# Editing a minibinder against a BPSL0067 family protein

A tryptophan, followed in its loop by a leucine and a glycine, is the landmark of this site on a BPSL0067 family protein from Azospirillum sp. Sh1. The site is built mostly from loops, which a 65-residue minibinder met with its strands, helices and connecting turns.

Target sequence: MYIASDPESYVKAGKAVGSGQCVALVQKATGAPPTSQWIKGPDVWGNATIPVGTAIATFINGKYPSMSSGNHAAIYMGQDKDGIHVIDQWLGHKPSKRTISIKSKSSNIVNHPENYSVVLSDKMHGPKK

Starting binder sequence: MTDEQMEEFDRLFKKHKKKGTYIHYGLVFTIDEDGELMASALDENTTKEEIDAIFLKLIAELKAQ

Structure prediction before any mutation:
């Protein structure tokens, strides 16, 4: 897992991180690699074992395509009966706290908690010494 | 871009566009059933400078409509 040590600092800074894309915040805050290396990990919704600060995203066929639309990445801040709490950004929307609501009626998959998974990668364990 | 320019873009874009997905100059905009506007770049490597220039261009175009 890629885990941010101080996710709230990005909200306090009050400005877009990197390019302003959602993955730019996640990569900066958690040390996650480029999205081409991302692999779909465990489901987030209903999973009490996920640490606060964990990189999470939606995936298509277990991958996060670097040339795509319709996916999203965020920093996990917990969950409850209302949904998943995150810190995220997107173009034109600086880092902020948001709830991805279980009650959403959106047709956009990124607005549904059940579509989020932990970000893993081929680099998770790195070379052993 | 300033916070004021970002708020102006959001207002102008939603004024002229309904629910759906729109692609302009390599940026992807989605407006969902709740009216939330989300934006991304098709290419993850698009720079902040390129993105800001596209937003400013779109603001000018939307004002001209």
């Amino acid at each position: 897992m890629y885990i941010a040590s101080d996710p709230e600092s990005y909200v306090k800074a009050g400005k877009a991180v990197g390019s302003g894309q959602c993955v730019a915040l996640v990569q900066k805050a958690t040390g996650a690699p480029p999205t081409s290396q991302w692999i779909k990990g465990p489901d987030v919704w209903g999973n009490a074992t996920i640490p606060v600060g964990t990189a999470i995203a939606t995936f298509i066929n277990g991958k996060y395509p670097s040339m795509s639309s319709g996916n999203h990445a965020a920093i996990y801040m917990g969950q409850d009966k209302d949904g998943i709490h995150v810190i995220d950004q997107w173009l034109g929307h600086k880092p902020s706290k948001r709830t991805i609501s279980i009650k959403s009626k959106s047709s956009n998959i990124v607005n549904h908690p059940e579509n989020y998974s932990v970000v893993l990668s081929d680099k998770m364990h790195g070379p052993k010494k | 871009m300033t916070d004021e320019q970002m708020e102006e873009f959001d207002r102008l874009f939603k004024k002229h566009k309904k629910k759906g997905t729109y692609i302009h100059y390599g940026l992807v905009f989605t407006i969902d059933e709740d009216g939330e506007l989300m934006a991304s770049a098709l290419d993850e490597n698009t720079t902040k400078e390129e993105i800001d220039a596209i937003f400013l261009k779109l603001i000018a175009e939307l004002k001209a409509q």

Each round edited the binder, starting from the best design so far, and was judged against that design. All structures were predicted by computer and all outcomes calculated from their interfaces, so nothing here was measured.

## Round 1: Position 44

The edit put lysine in place of Glu44, a loop residue that hydrogen-bonded to the target's Gln27 and Thr35, packed against Thr35, and used its backbone to bond with Gln21 and Ser66.

Predicted affinity fell sharply, and the variant could not be placed reliably on the target. Lysine's side chain donates hydrogen bonds where glutamate's accepts them, so the swap probably disrupted this polar network.

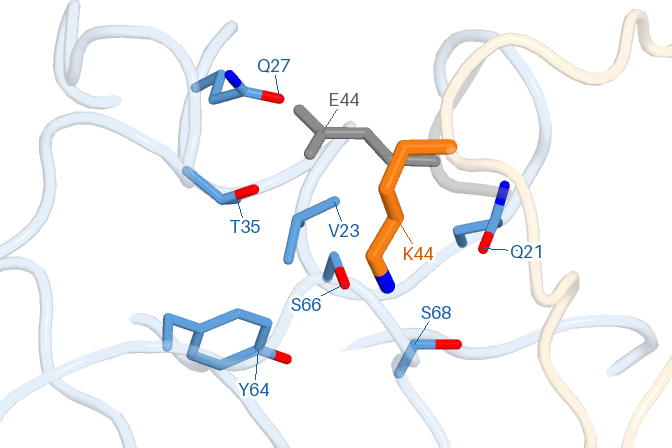
Lysine in place of Glu44 near the target's Gln21, Gln27, Thr35 and Ser66, with the old side chain gray, the new one orange and target residues blue. Each close-up shows one of several predicted models, with close polar atoms joined by dashes; a bond that most other predictions lack is treated as absent in the text.

## Round 2: Position 38

Next came aspartate in place of Met38, which reached from the third strand to pack against the target's His72, Trp90 and Val110.

The modelled interface deteriorated severely, leaving no dependable binding geometry. Methionine is long, flexible and nonpolar, well suited to lying against aromatic rings. Aspartate would likely fall short of them while bringing a charge into a greasy patch.

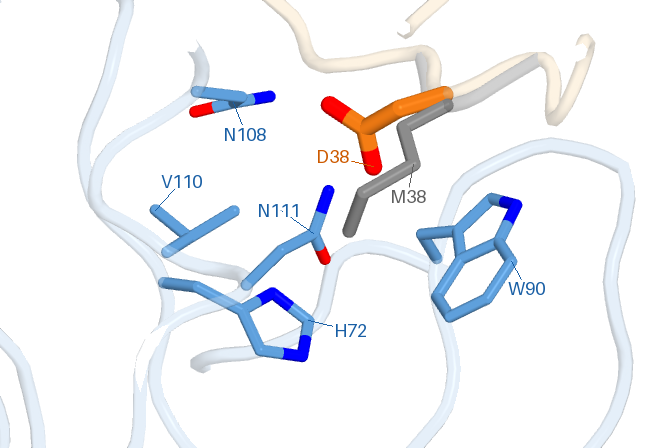
Aspartate in place of Met38, laid onto the earlier pose beside the target's His72, Trp90 and Val110.

## Round 3: Positions 33, 36 and 42

This round put lysine in place of Glu33, aspartate in place of Glu36 and phenylalanine in place of Leu42. Glu33 had packed against the target's Ser106 and Ser107 and hydrogen-bonded to the latter. Glu36 had rested on Trp90, and Leu42 had bonded backbone to backbone with Ser68.

The combination was computed to be highly unfavorable, and its position on the target was uncertain. Charge reversal, shorter reach and added bulk were all plausible causes, but their effects could not be separated.

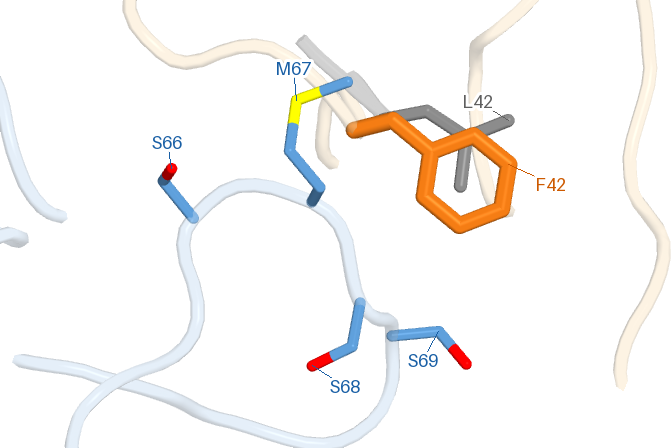
Phenylalanine in place of Leu42, with the target's Ser66, Met67, Ser68 and Ser69.

## Round 4: Positions 37, 38 and 41

The third strand received serine in place of Leu37, glutamine in place of Met38 and valine in place of Ala41. The backbones of Leu37 and Ala41 had hydrogen-bonded to the target's Trp90 and Gln21, respectively, while Met38 filled the patch beside Trp90.

Predicted affinity was much lower, with no trustworthy arrangement of the complex. A polar side chain at 38 was a suspect after round 2, though the other edits could also have unsettled the strand.

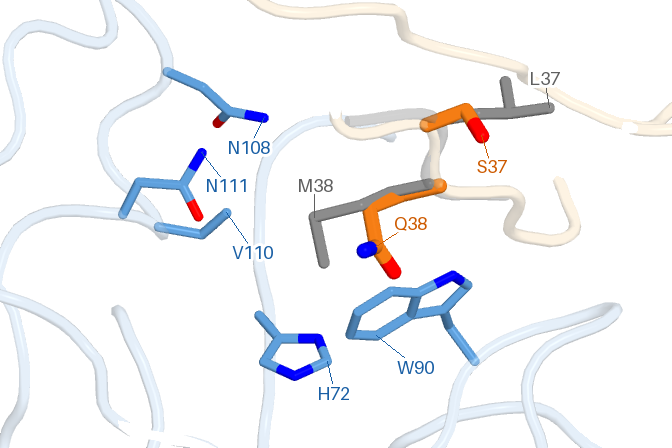
Glutamine in place of Met38 and serine in place of Leu37, laid onto the earlier pose near the target's His72, Trp90 and Val110.

## Round 5: Position 27

Phenylalanine went in place of Leu27, a second-strand residue that packed against the target's Leu91.

Predicted affinity decreased steeply, and the binder found no convincing placement. Both side chains are hydrophobic, so shape was the likelier problem: a broad, rigid ring may have crowded the target or the binder's own core.

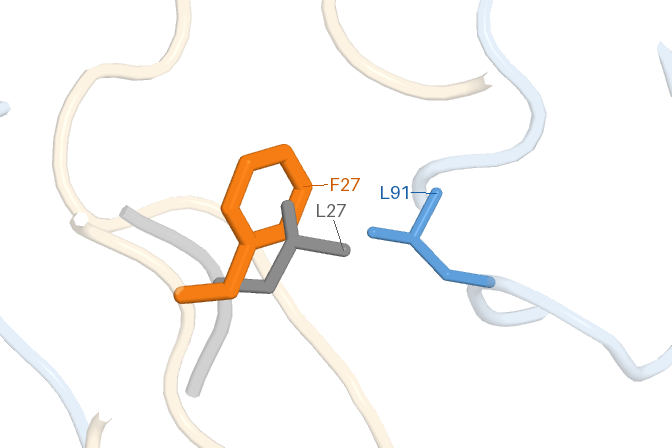
Phenylalanine in place of Leu27, beside the target's Leu91.

## Round 6: Position 36

The edit was glutamine in place of Glu36, whose side chain lay against the target's Trp90.

The modelled interface improved, making this the best design so far. Gln36 kept the packing and added a hydrogen bond to the target's Asn111. An amide has nearly the shape of a carboxylate but is neutral and can donate as well as accept hydrogen bonds, which probably suited this spot.

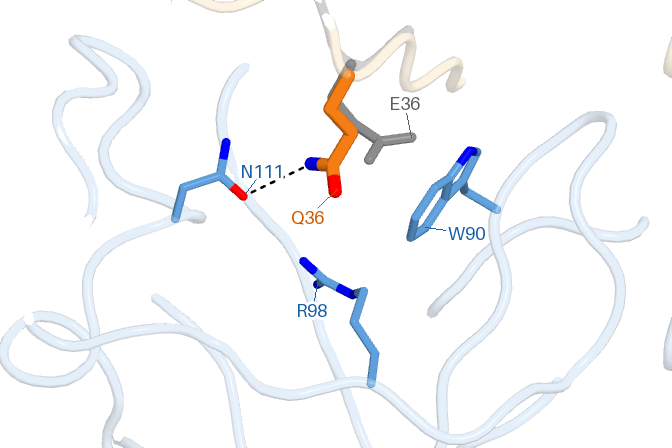
Glutamine in place of Glu36, with the target's Trp90, Arg98 and Asn111.

## Round 7: Position 60

With Gln36 carried forward, glutamate was tried in place of Ala60, a second-helix residue with no lasting target contact.

Predicted affinity was essentially unchanged, and the edit was dropped. Glu60 also stayed clear of the target, so its charge presumably had little to act on.

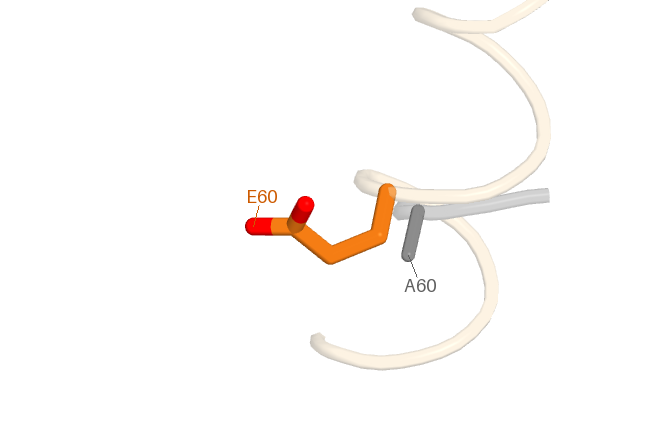
Glutamate in place of Ala60, with no target residue near enough to draw.

## Round 8: Positions 33, 39 and 40

This variant had histidine in place of Glu33, methionine in place of Ala39 and valine in place of Ser40. Glu33 had engaged the target's Ser106 and Ser107. Ala39 had packed against Leu91 and paired with its backbone, while Ser40 only grazed Gln21 and Leu91.

Predicted affinity fell a long way, and the complex could not be modelled with confidence. Extra bulk might have pushed the strand off the target's Leu91, or histidine might have lost the bonds to Ser107; neither idea was tested alone.

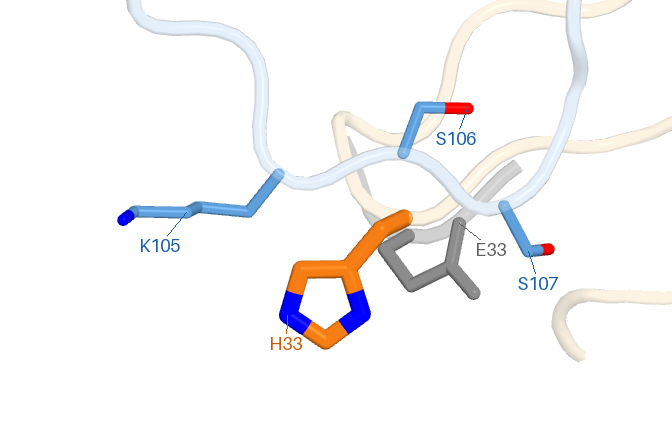
Histidine in place of Glu33, near the target's Lys105, Ser106 and Ser107.

## Round 9: Position 38

Aspartate in place of Met38 returned, now in the design containing Gln36. The methionine still lay against the target's His72, Trp90 and Val110.

The edit was again computed to be strongly unfavorable, with no reliable placement. The neighboring glutamine apparently could not make up for the missing nonpolar packing.

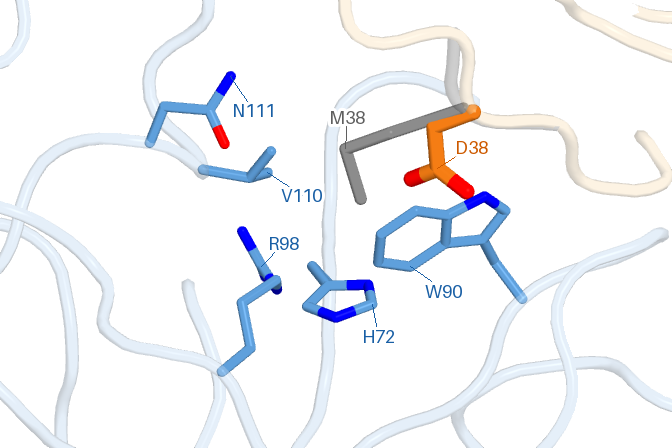
Aspartate in place of Met38, laid onto the earlier pose near the target's His72, Trp90, Arg98 and Val110.

## Round 10: Positions 6, 7 and 48

The helices received glutamate in place of Met6, lysine in place of Glu7 and leucine in place of Lys48. Met6 had packed against the target's Gly92 and Lys48 against Ser19, while Glu7 had no consistent partner.

Predicted affinity rose, and all three edits entered the best design so far. Glu6 packed along the target's Gly92, His93 and Lys94, forming a salt bridge with Lys94 and a hydrogen bond to its backbone. Leu48 covered the target's Ala16 and Ser19, and Lys7 made no lasting contact.

Elsewhere, the binder's Asp34 gained hydrogen bonds to the target's Ser104 and Lys105 backbone, while Leu27, Glu44 and Ile51 each lost a contact. Charge pairing and wider nonpolar contact may both have helped, but no single edit could be credited.

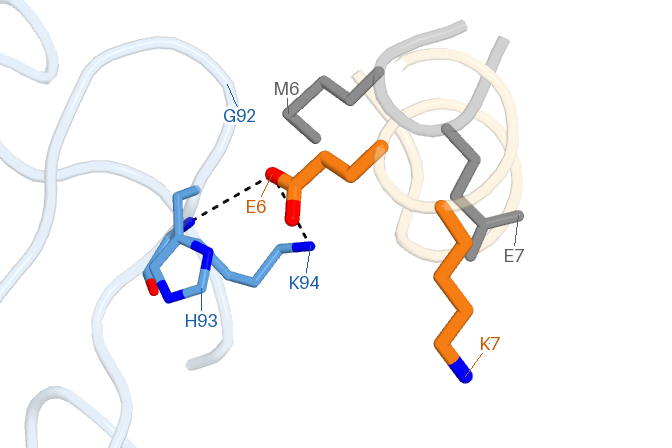
Glutamate in place of Met6 and lysine in place of Glu7, near the target's Gly92, His93 and Lys94.

## Round 11: Position 10

Glutamate was put in place of Asp10, a first-helix residue without a stable target contact.

Predicted affinity held about level, so Asp10 stayed. Glu10 did not engage the target either. The backbone of the binder's Met1 gained a hydrogen bond to the target's Lys94, while Glu6 and Asp34 lost some contacts, shifts that may have offset one another.

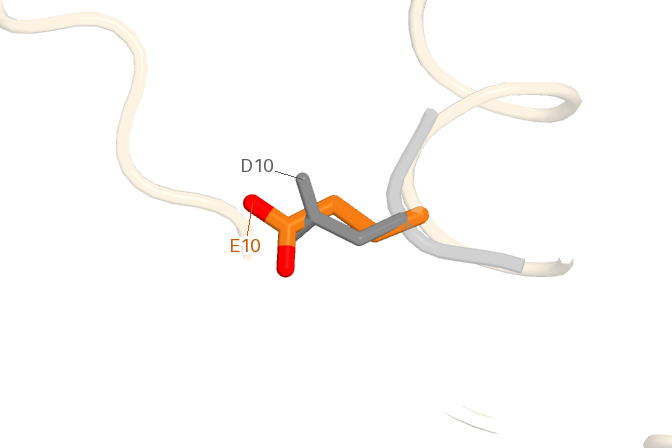
Glutamate in place of Asp10, with no target residue within drawing range.

## Round 12: Position 46

This round put alanine in place of Thr46, a loop residue that only brushed the target's Ser19.

Predicted affinity increased, and Ala46 joined the best design so far. Alanine touched Ser19 just as lightly, and the binder's Asp34 stopped packing against the target's Ser104. These contacts did not explain the gain, although a smaller side chain might have let the loop settle differently.

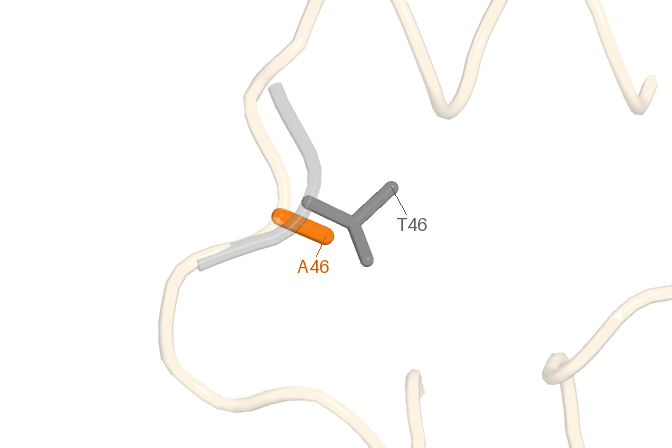
Alanine in place of Thr46, with no target residue close enough to show.

## Round 13: Position 32

Glutamate went in place of Asp32, which by now packed against the target's Ser106 and hydrogen-bonded to Ser106 and Asn111.

The modelled interface deteriorated, and Asp32 was retained. Glu32 still bonded to Ser106 but no longer packed against it, and exchanged Asn111 for Asn108. The binder's Glu33 and Glu6 also lost contacts. With the charge unchanged, the extra methylene probably carried the carboxylate past its preferred position.

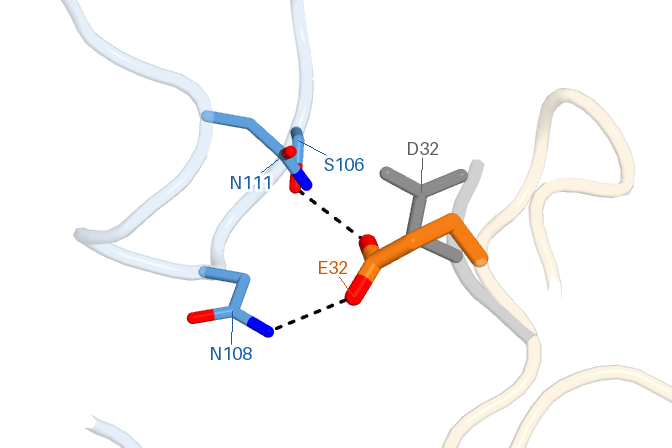
Glutamate in place of Asp32, with the target's Ser106, Asn108 and Asn111.

## Round 14: Position 42

The edit put tyrosine in place of Leu42, which at this stage only skimmed the target's Met67.

The change was computed to be roughly neutral and was not kept. Tyr42 packed against the target's Ser68, the binder's Val28 moved from Ser69 to Ser68, and the binder's Ser40 bonded to the Ser68 backbone. This edge evidently had room for a ring, though the added contacts brought no clear benefit.

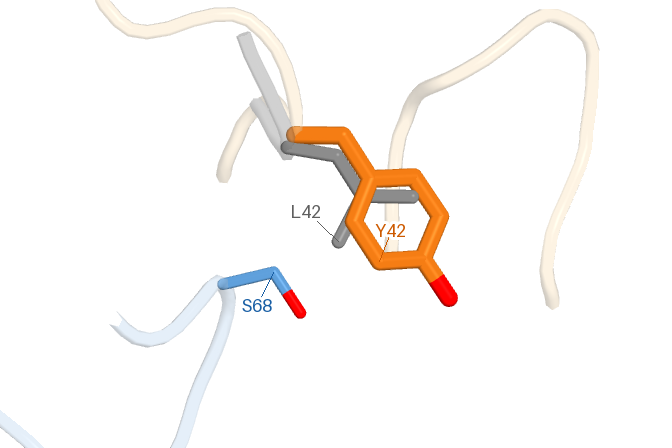
Tyrosine in place of Leu42, beside the target's Ser68.

## Round 15: Positions 33, 48 and 55

This variant carried lysine in place of Glu33, phenylalanine in place of Leu48 and arginine in place of Phe55. The old residues had touched, respectively, the target's Ser106 and Ser107, Ala16 and Ser19, and Leu91 and Gly92.

Predicted affinity was far lower, and no credible complex emerged. Arginine beside the target's Leu91, crowding at 48 or charge reversal at 33 could each have contributed. Every variant lacking Glu33 had fared badly, but always with other edits present.

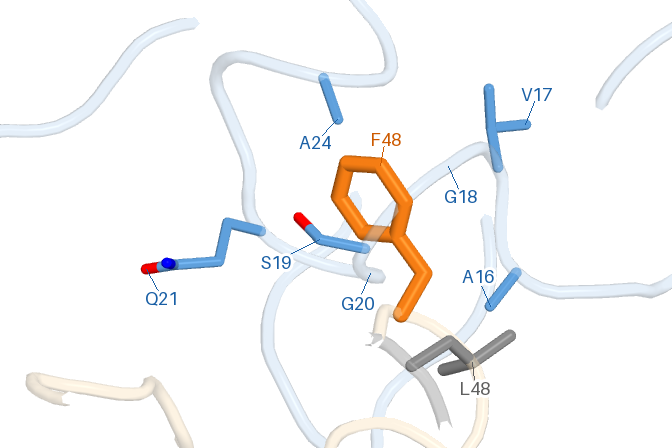
Phenylalanine in place of Leu48, laid onto the earlier pose near the target's Ala16, Gly18, Ser19 and Gln21.

## Round 16: Position 34

Leucine was tried in place of Asp34, a loop residue hydrogen-bonded to the target's Ser104.

Predicted affinity decreased greatly, leaving the binder's placement unresolved. Leucine's side chain cannot hydrogen-bond to serine, and the edit may also have disturbed the binder's turn, a setting that often suits aspartate.

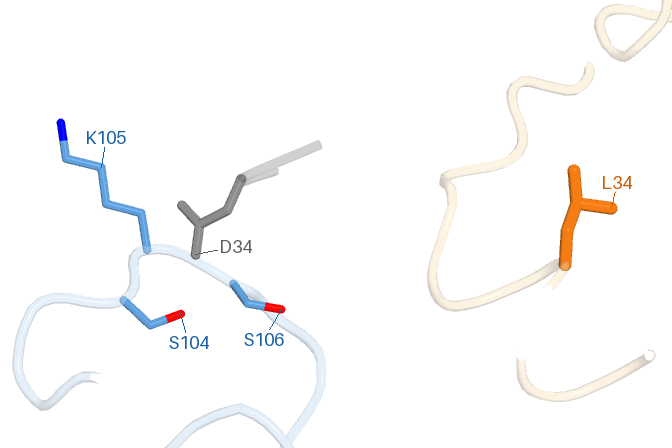
Leucine in place of Asp34, laid onto the earlier pose beside the target's Ser104, Lys105 and Ser106.

## What this target wants from a binder

The best design overall came from round 12 and carried Glu6, Lys7, Gln36, Ala46 and Leu48. Its interface was modelled with confidence, and its predicted affinity was far higher than at the start.

Final binder sequence: MTDEQEKEFDRLFKKHKKKGTYIHYGLVFTIDEDGQLMASALDENATLEEIDAIFLKLIAELKAQ

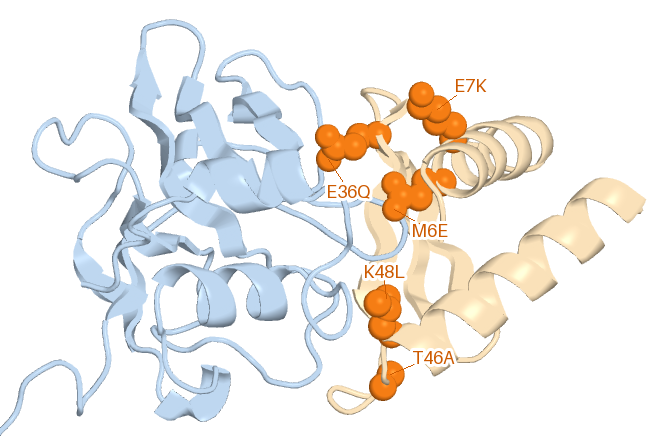
The final complex, with the target pale blue, the binder pale orange and side chains that differ from the start as orange spheres.

The predictions favored a binder strand whose backbone, at positions 37, 39 and 41, hydrogen-bonded to the target's Trp90, Leu91 and Gln21. On that strand they favored a long nonpolar side chain at 38 against the target's His72, Trp90 and Val110, and a neutral amide at 36, which in the final model lay on Trp90 and bonded to Arg98 and Asn111. The binder's Ala39, Ile51 and Phe55 enclosed the target's Leu91, and Leu48 covered Ala16 and Ser19, though none of these was varied alone.

Around this center, the predictions favored acidic side chains. The binder's Asp32, Glu33 and Asp34 met the target's serine-rich loop from Ser104 to Ser107, while Asp3 formed a salt bridge with the target's Lys94 and Glu6 bonded to that lysine's backbone. Alanine was preferred to threonine at binder position 46 for unclear reasons, and the edits at 10, 42 and 60 made little difference when tried alone.

The predictions argued against aspartate at binder position 38, phenylalanine at 27, a longer acid at 32 and leucine at 34. They also disfavored lysine at 44, even though Glu44 was no longer among the steady contacts of the final model.